Nanobody substitutions against the phosphomevalonate dehydratase small subunit

The starting design was a 126-residue nanobody (VHH) that sat against the small subunit of phosphomevalonate dehydratase from Methanothermobacter thermautotrophicus, mainly through CDR2 and CDR3. All structures here were computed models of the complex, and all binding outcomes were predictions from them, with nothing measured.

Target sequence: MEVDCRVISRGKGRGPVLVSTEPLSFLGGVDPGTGRVIDQKHPLHGRSIRGKVLLIPGGKGSTVGSYVIFQMAKNETAPAAIICLNAEPIIATGAIMAGIPMVDRPSEDLLGLLEDSMEVEVDADEGKIRF

Starting design: EVQLVESGGGLVQPGGSLRLSCAASGFTFSDAIMSWVRQAPGKGLEWIGRIAIEDFVVYNPSLKSLVTISRDNSKNTLYLQMNSLRAEDTATYYCARDEIVLDDDGVPYLDDRAYWGQGTTVTVSS

Computed backbone of the complex, before any changes:
């Protein structure tokens, strides 16, 4: 299936999807050395975002969160791609600076279509999500 | 006026190596986020990689072992080194300057009309 989206950060990424209906804070919510979600109140707590296609409604946090995303890319613990319902400036900035493929505003209800760990490709060069 | 001019393409035998160059002008090159992209005949665009702040390079995972992206800020030139070339690497290769644009809500994104060169063609064939 192919879904249209807006390109935030160019590139292509693929991997098992990791789905959350809650925003994720990279500063304090993710361990940049491992990619593990450490925010004990987040639904993904204990899960690793490394190499996943991360589907979240958006992010939260301070401008330092963009630097955390960049650190994850350098550590090879970053997600393979990020899908947001609506991108927020902090995550978008971080993805752009880190070269992580990122899209938002999917044309279909991905929360209804994607199940955890399904293989998903994000084509942020053409603005497509494939699964 | 932004100009990007790719060079270094041509005919190369399988297993060979080739270095492509992209001469840039009309902007502050050292601050720019730059990409290499290719298009094989009859295929869609394929992102190769991007060089970002602090010369941090991010590659398409399927190409990471075959290519190296670098730049020389003193010459305003971006490079793509390709090794162990195969017939499937036959394509037109483009350099691009990714432009960061803010939407009405202040959210940054890369403009899908970013500046691209005219491309240089690489043919891998005997």

Numbering is sequential along each chain and follows no antibody scheme. In CDR2, Ile53, Glu54 and Phe56 gathered around the target's helical Phe70, while Arg50 and Val58 lay against the target's Gly99. In CDR3, Ile100, Pro108 and Leu110 converged on the target's Ile96, on another helix, and Leu110 also reached the strand carrying the target's Ile8. Framework Trp47 rested on the target's Gly11 and Asp125. Each mutant was made from and compared with the baseline, meaning the best design so far.

1. With L102I, predicted binding went down. Leu102 in CDR3 had no stable contact with the target, yet the isoleucine mutant could not be placed reliably. The contacts did not explain this, although branching next to the backbone may have altered the loop's shape.

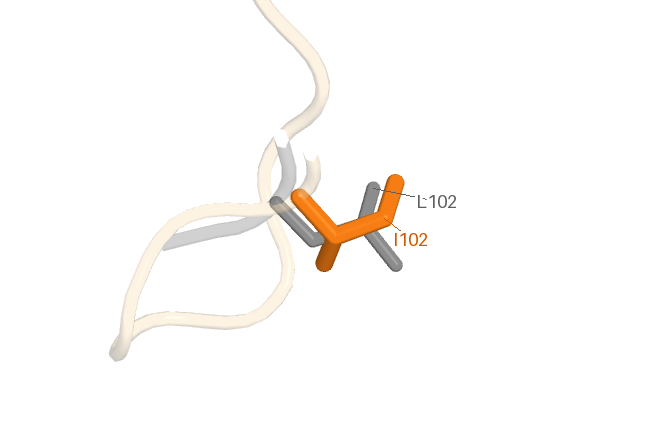
L102I, with the old side chain gray and the new one orange; target residues, blue in close-ups, are too distant to appear here. The close-ups each come from a single predicted structure, whose polar contacts are dashed; some don't hold up in repeat predictions, and the text doesn't count them.

2. Once V107P was introduced, the nanobody became a weaker binder in the prediction. Val107 in CDR3 had rested against the target's Ala87 and Pro89, and the mutant had no dependable binding arrangement. Proline restricts the backbone, and placing one directly before the binder's Pro108 may have forced an unsuitable turn.

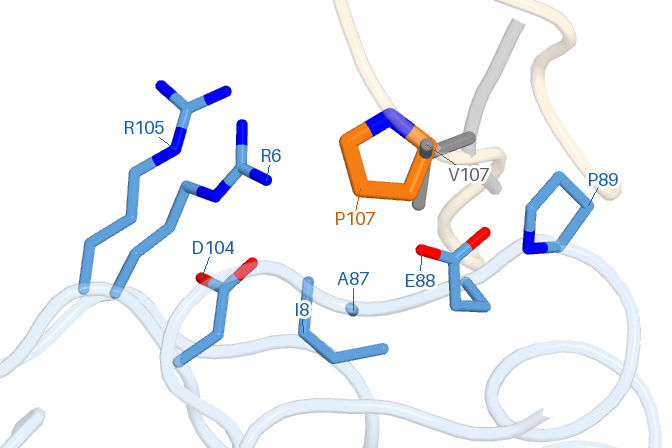
V107P, with target residues including Ile8, Ala87, Glu88 and Pro89.

3. When L102S was made, binding was predicted to be comparable. Like leucine, serine made no lasting target contact. Elsewhere, the binder's Asp112 gained a salt bridge to the target's Arg10, possibly offset by the binder's Arg113 bringing a like charge close to the same residue. Position 102 evidently did not need a hydrophobic side chain, but serine was not carried forward.

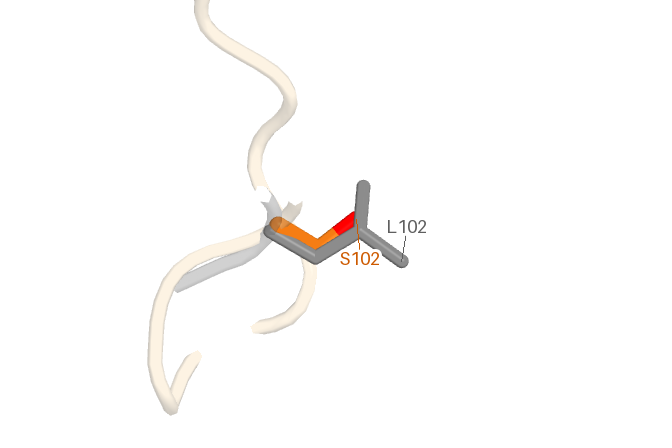
L102S, with no target residue near enough to be drawn.

4. The L110I mutant was dropped, as it was predicted to bind worse. Leu110 in CDR3 had formed a backbone-to-backbone hydrogen bond with the target's Ile8 and touched its Ser9, Arg10 and Ile96. With isoleucine, the binder's placement was uncertain. The two side chains match in size and are both hydrophobic, so shape was the likely difficulty.

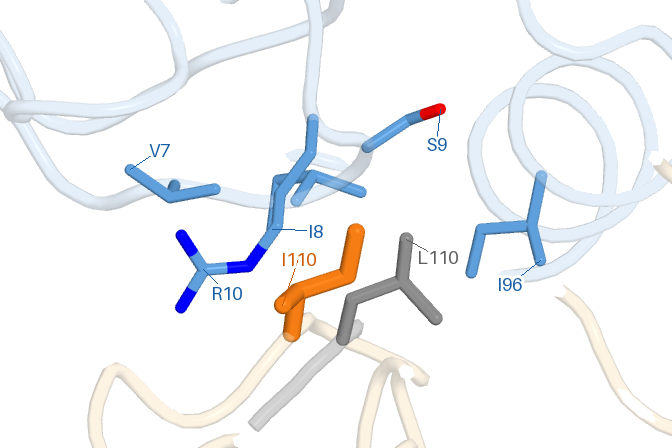
L110I, with the target's Val7, Ile8, Ser9, Arg10 and Ile96.

5. Following P108Y, computed binding to the target was reduced. Pro108 in CDR3 had nestled against the helical surface formed by the target's Pro89, Ala92, Thr93 and Ile96. Tyrosine gave no convincing complex, probably because it was too bulky for that spot and also removed proline's constraint on the loop.

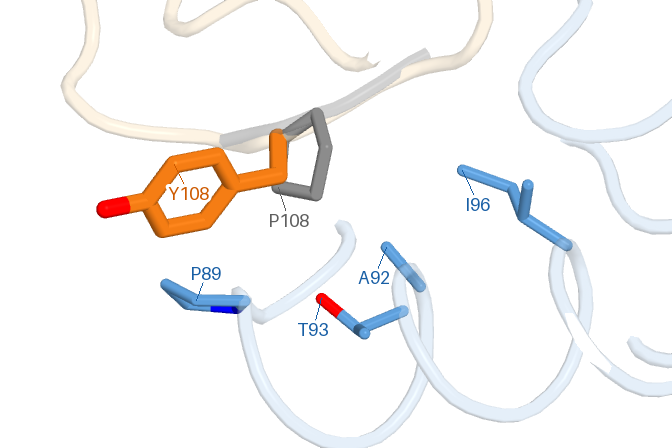
P108Y, with the target's Pro89, Ala92, Thr93 and Ile96.

6. In the case of R50W, affinity was expected to decrease. Arg50 in CDR2 had hydrogen-bonded to the target's Ser9 and to the backbone of its Ile96, while lying against Gly99. The mutant's position on the target was unresolved. A rigid indole presumably could not reproduce the reach and hydrogen bonding of arginine.

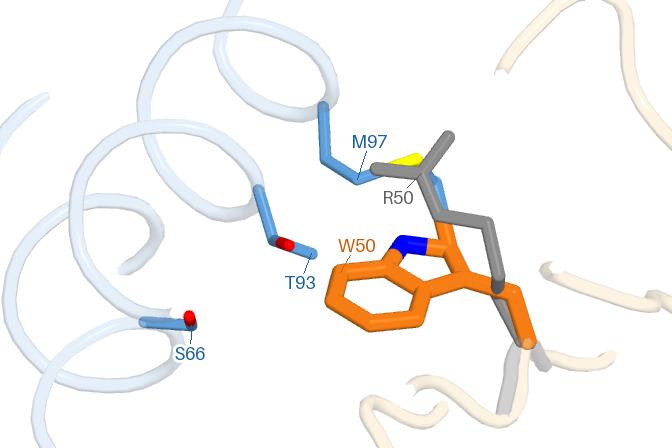
R50W, with the target's Ser66, Thr93 and Met97.

7. What happened with F56E was that modelled binding went down. Phe56 in CDR2 had covered the target's Phe70, Ala73 and Lys74, and glutamate left no well-defined complex. Any attraction to that lysine apparently failed to make up for replacing an aromatic ring with a charge on a largely nonpolar patch.

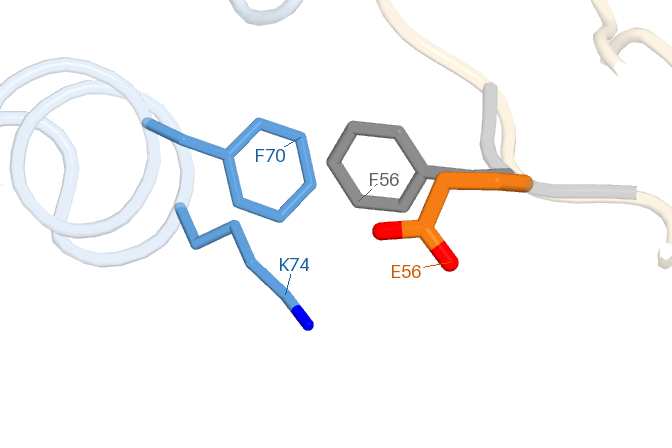
F56E, with the target's Phe70 and Lys74.

8. Once I33F was introduced, the nanobody was predicted to be neither a tighter nor a weaker binder. Ile33 in CDR1 had only grazed the target's Ile96 and Met97, whereas phenylalanine packed against both. However, the binder's Ile53 lost the target's Met97, and its Leu110 lost the target's Ile96, suggesting that contacts had merely been traded. The binder's Asp112 and Arg113 approached the target's Arg10 as in mutant 3. The baseline stayed unchanged.

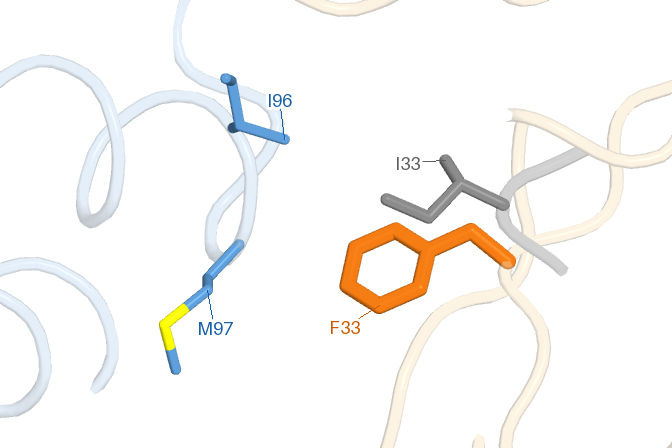
I33F, with the target's Ile96 and Met97.

9. When I100M was made, predicted binding was poorer. Ile100 in CDR3 had leaned on the target's Ile96, and the methionine mutant could not be positioned with confidence. A longer, more flexible chain may have suited this hydrophobic contact less well than a compact, branched one.

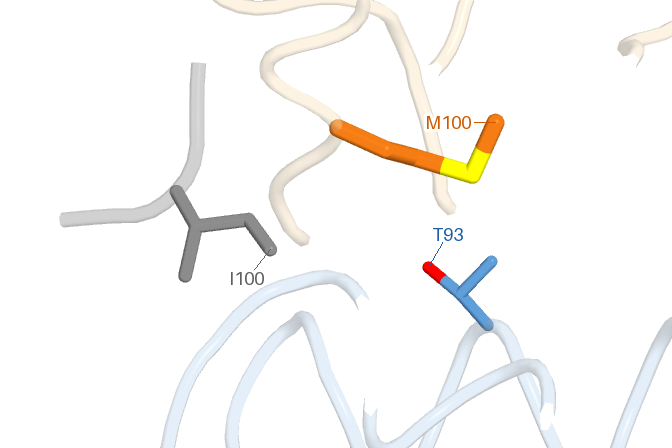
I100M, with the target's Thr93.

10. The D103W mutant was predicted to bind worse and was set aside. Asp103 in CDR3 had formed salt bridges with the target's Arg6 and Arg105, and tryptophan yielded no trustworthy arrangement. Either the loss of the negative charge or the added bulk could have been responsible.

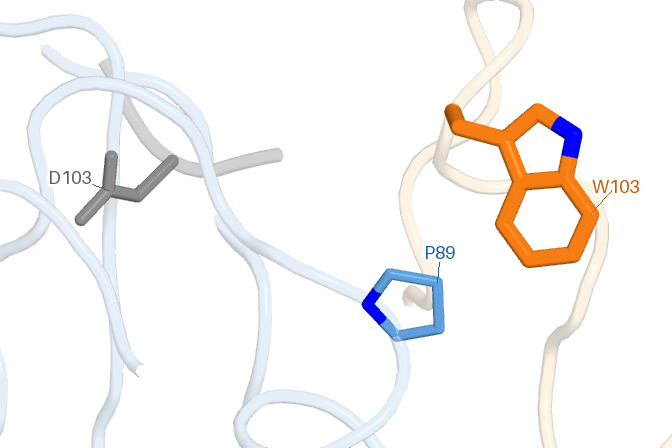
D103W, with the target's Pro89.

11. Following A52G, predicted binding was enhanced. Ala52 in CDR2 had only brushed the target's Met97, and glycine made no persistent contact, so the contacts did not account for the gain. Removing the methyl group may have let the loop settle more comfortably. This mutant replaced the starting design as the baseline.

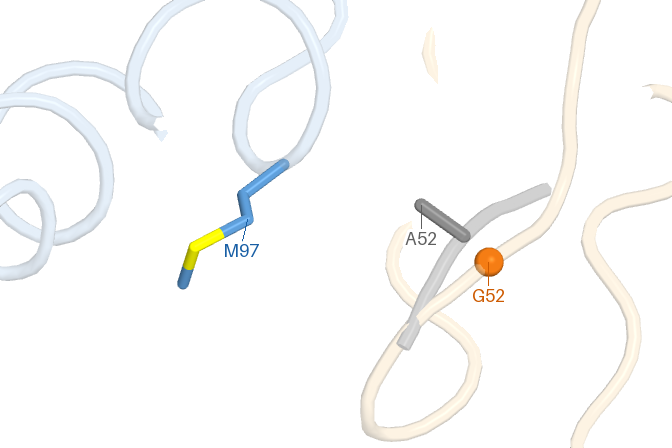
A52G, with the target's Met97.

12. With V107M, affinity was expected to increase. Methionine kept this CDR3 position against the target's Ala87 and Pro89 and extended to Glu88, while the binder's Phe56 picked up the target's Ala98. In exchange, the binder's Trp47 and Ile53 lost the target's Gly11 and Met97, respectively, and its Asp103 lost the salt bridge to the target's Arg6. A longer, flexible side chain probably followed the target's surface well enough to outweigh these losses. V107M joined A52G in the baseline.

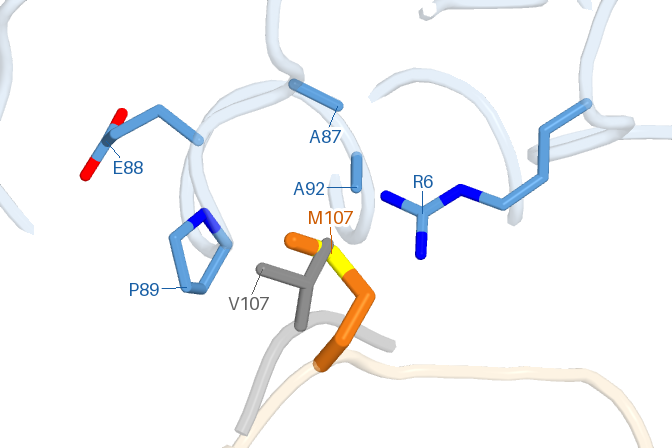
V107M, with the target's Arg6, Ala87, Glu88, Pro89 and Ala92.

13. What happened with I53F was that computed binding went up. In the baseline, Ile53 in CDR2 had touched only the target's Phe70. Phenylalanine kept that contact, reached the target's Tyr67 and recovered its Met97, and the binder's Glu54 also settled against Phe70. The broad ring appeared well suited to bridging these aromatic and sulfur-containing side chains. I53F was carried forward.

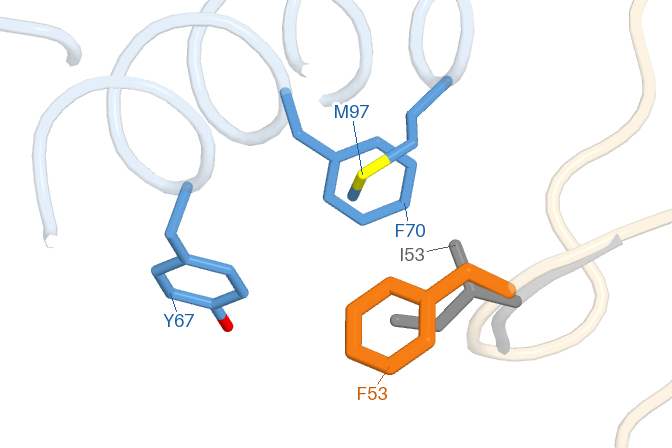
I53F, with the target's Tyr67, Phe70 and Met97.

14. Once P108V was introduced, the nanobody became a far weaker binder in the model. Proline had contacted the target's Pro89, Ala92, Thr93 and Ile96, but valine retained only Ala92. The salt bridge that the binder's Asp112 by now made with the target's Arg10 also disappeared. Since valine is nonpolar and similar in size, proline's ring shape and backbone constraint seemed to be what mattered.

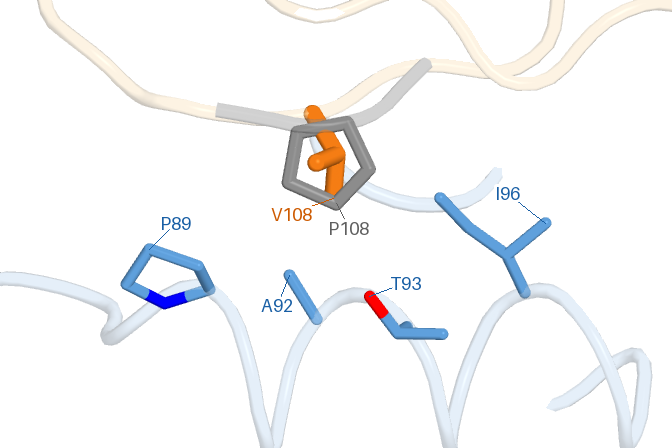
P108V, with the target's Pro89, Ala92, Thr93 and Ile96.

15. When E54P was made, binding was predicted to be much poorer. Glu54 in CDR2 had hydrogen-bonded to the target's Tyr67, lain against its Phe70 and formed a salt bridge with its Lys74. No reliable complex emerged with proline, which lacks a polar side chain and may also have distorted the loop carrying the binder's Phe53 and Phe56.

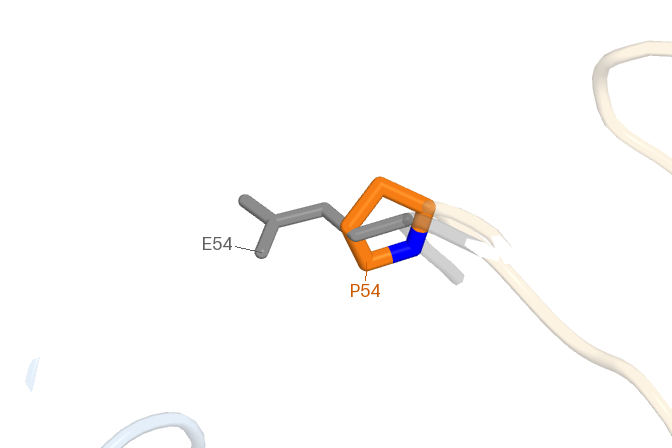
E54P, with no target residue near enough to be drawn.

16. The P108Y mutant, remade on the current baseline, was dropped with far worse predicted binding. As in mutant 5, proline's fit against the target's helix from Pro89 to Ile96 gave way to an uncertain placement. The substitutions adopted since then had apparently not made tyrosine any easier to accommodate.

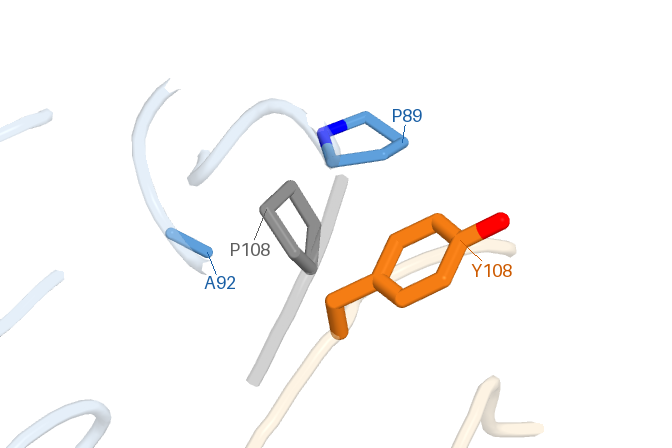
P108Y, with the target's Pro89 and Ala92.

17. Following R50Y, modelled binding was greatly reduced. In this baseline, the binder's Arg50 retained just its hydrogen bond to the backbone of the target's Ile96, yet tyrosine left the complex poorly defined. Together with R50W, this suggested that the site favored a long, flexible hydrogen-bond donor over an aromatic ring.

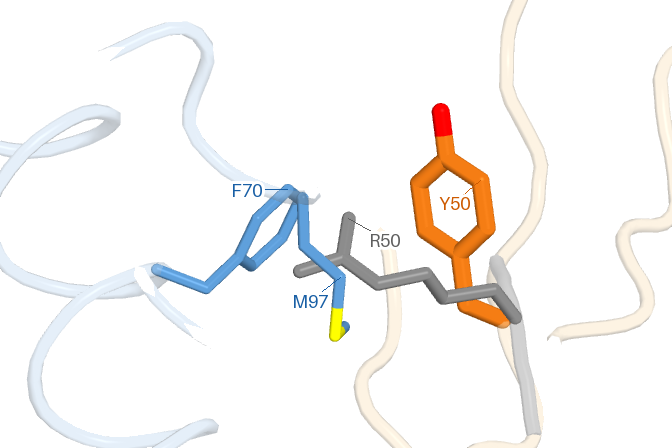
R50Y, with the target's Phe70 and Met97.

18. In the case of E54Q, affinity was expected to stay about the same. Glutamine replaced the salt bridge to the target's Lys74 with a hydrogen bond and gave up the contacts with its Tyr67 and Phe70. The binder's Phe53 also lost Tyr67, while its Asp112 gained packing against the target's Arg10. A negative charge at position 54 therefore seemed dispensable, and its loss was unlikely to explain E54P alone. The baseline kept glutamate.

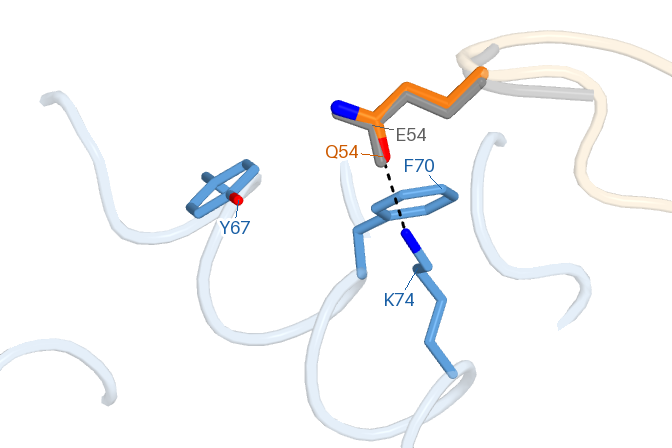
E54Q, with the target's Tyr67, Phe70 and Lys74.

19. With I100L, predicted binding stayed roughly where it was. Leucine met the target's Ile96 as isoleucine had, although the binder's Asp112 lost its salt bridge to the target's Arg10. Set beside I100M on the starting design, this suggested that either branched isomer could serve here. The substitution was not adopted.

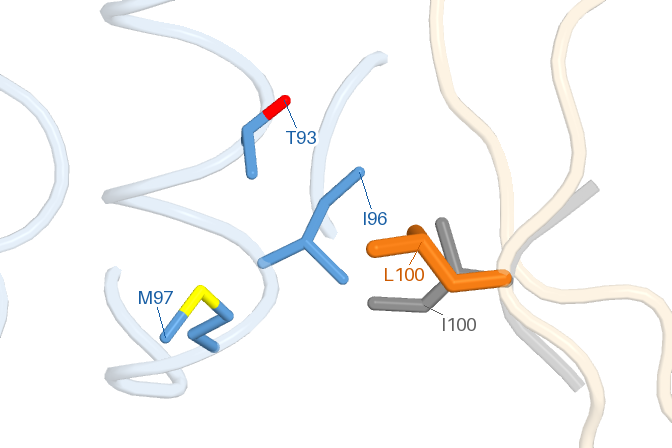
I100L, with the target's Thr93, Ile96 and Met97.

The best design overall was A52G+V107M+I53F. It was predicted to bind far better than the starting design, with moderate confidence in the modelled interface.

Final design: EVQLVESGGGLVQPGGSLRLSCAASGFTFSDAIMSWVRQAPGKGLEWIGRIGFEDFVVYNPSLKSLVTISRDNSKNTLYLQMNSLRAEDTATYYCARDEIVLDDDGMPYLDDRAYWGQGTTVTVSS

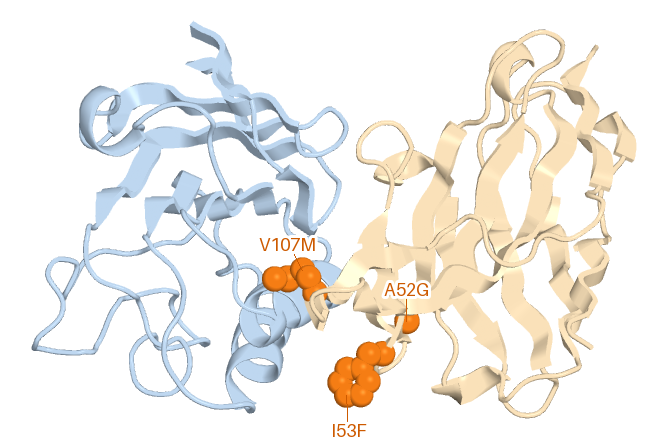
The whole final complex, with the target pale blue, the binder pale orange and the side chains that differ from the start shown as orange spheres.

The predictions favored a binder that covered the target's hydrophobic helical surfaces around Phe70 and Ile96. In CDR2, that meant aromatic rings at 53 and 56, glycine at 52, arginine at 50 to reach the backbone of the target's Ile96, and glutamate or glutamine at 54 to engage the target's Lys74. In CDR3, they favored a long nonpolar methionine at 107, proline at 108, leucine at 110, and isoleucine or leucine at 100. The binder's Val58 and Asp112 completed the interface at the target's Gly99 and Arg10, respectively, but were never varied.

The predictions most strongly disfavored replacing the binder's Pro108, or placing tyrosine at 50 or proline at 54. They also went against tryptophan at 50 or 103, glutamate at 56, methionine at 100, proline at 107, and even the conservative exchange of leucine for isoleucine at 102 or 110.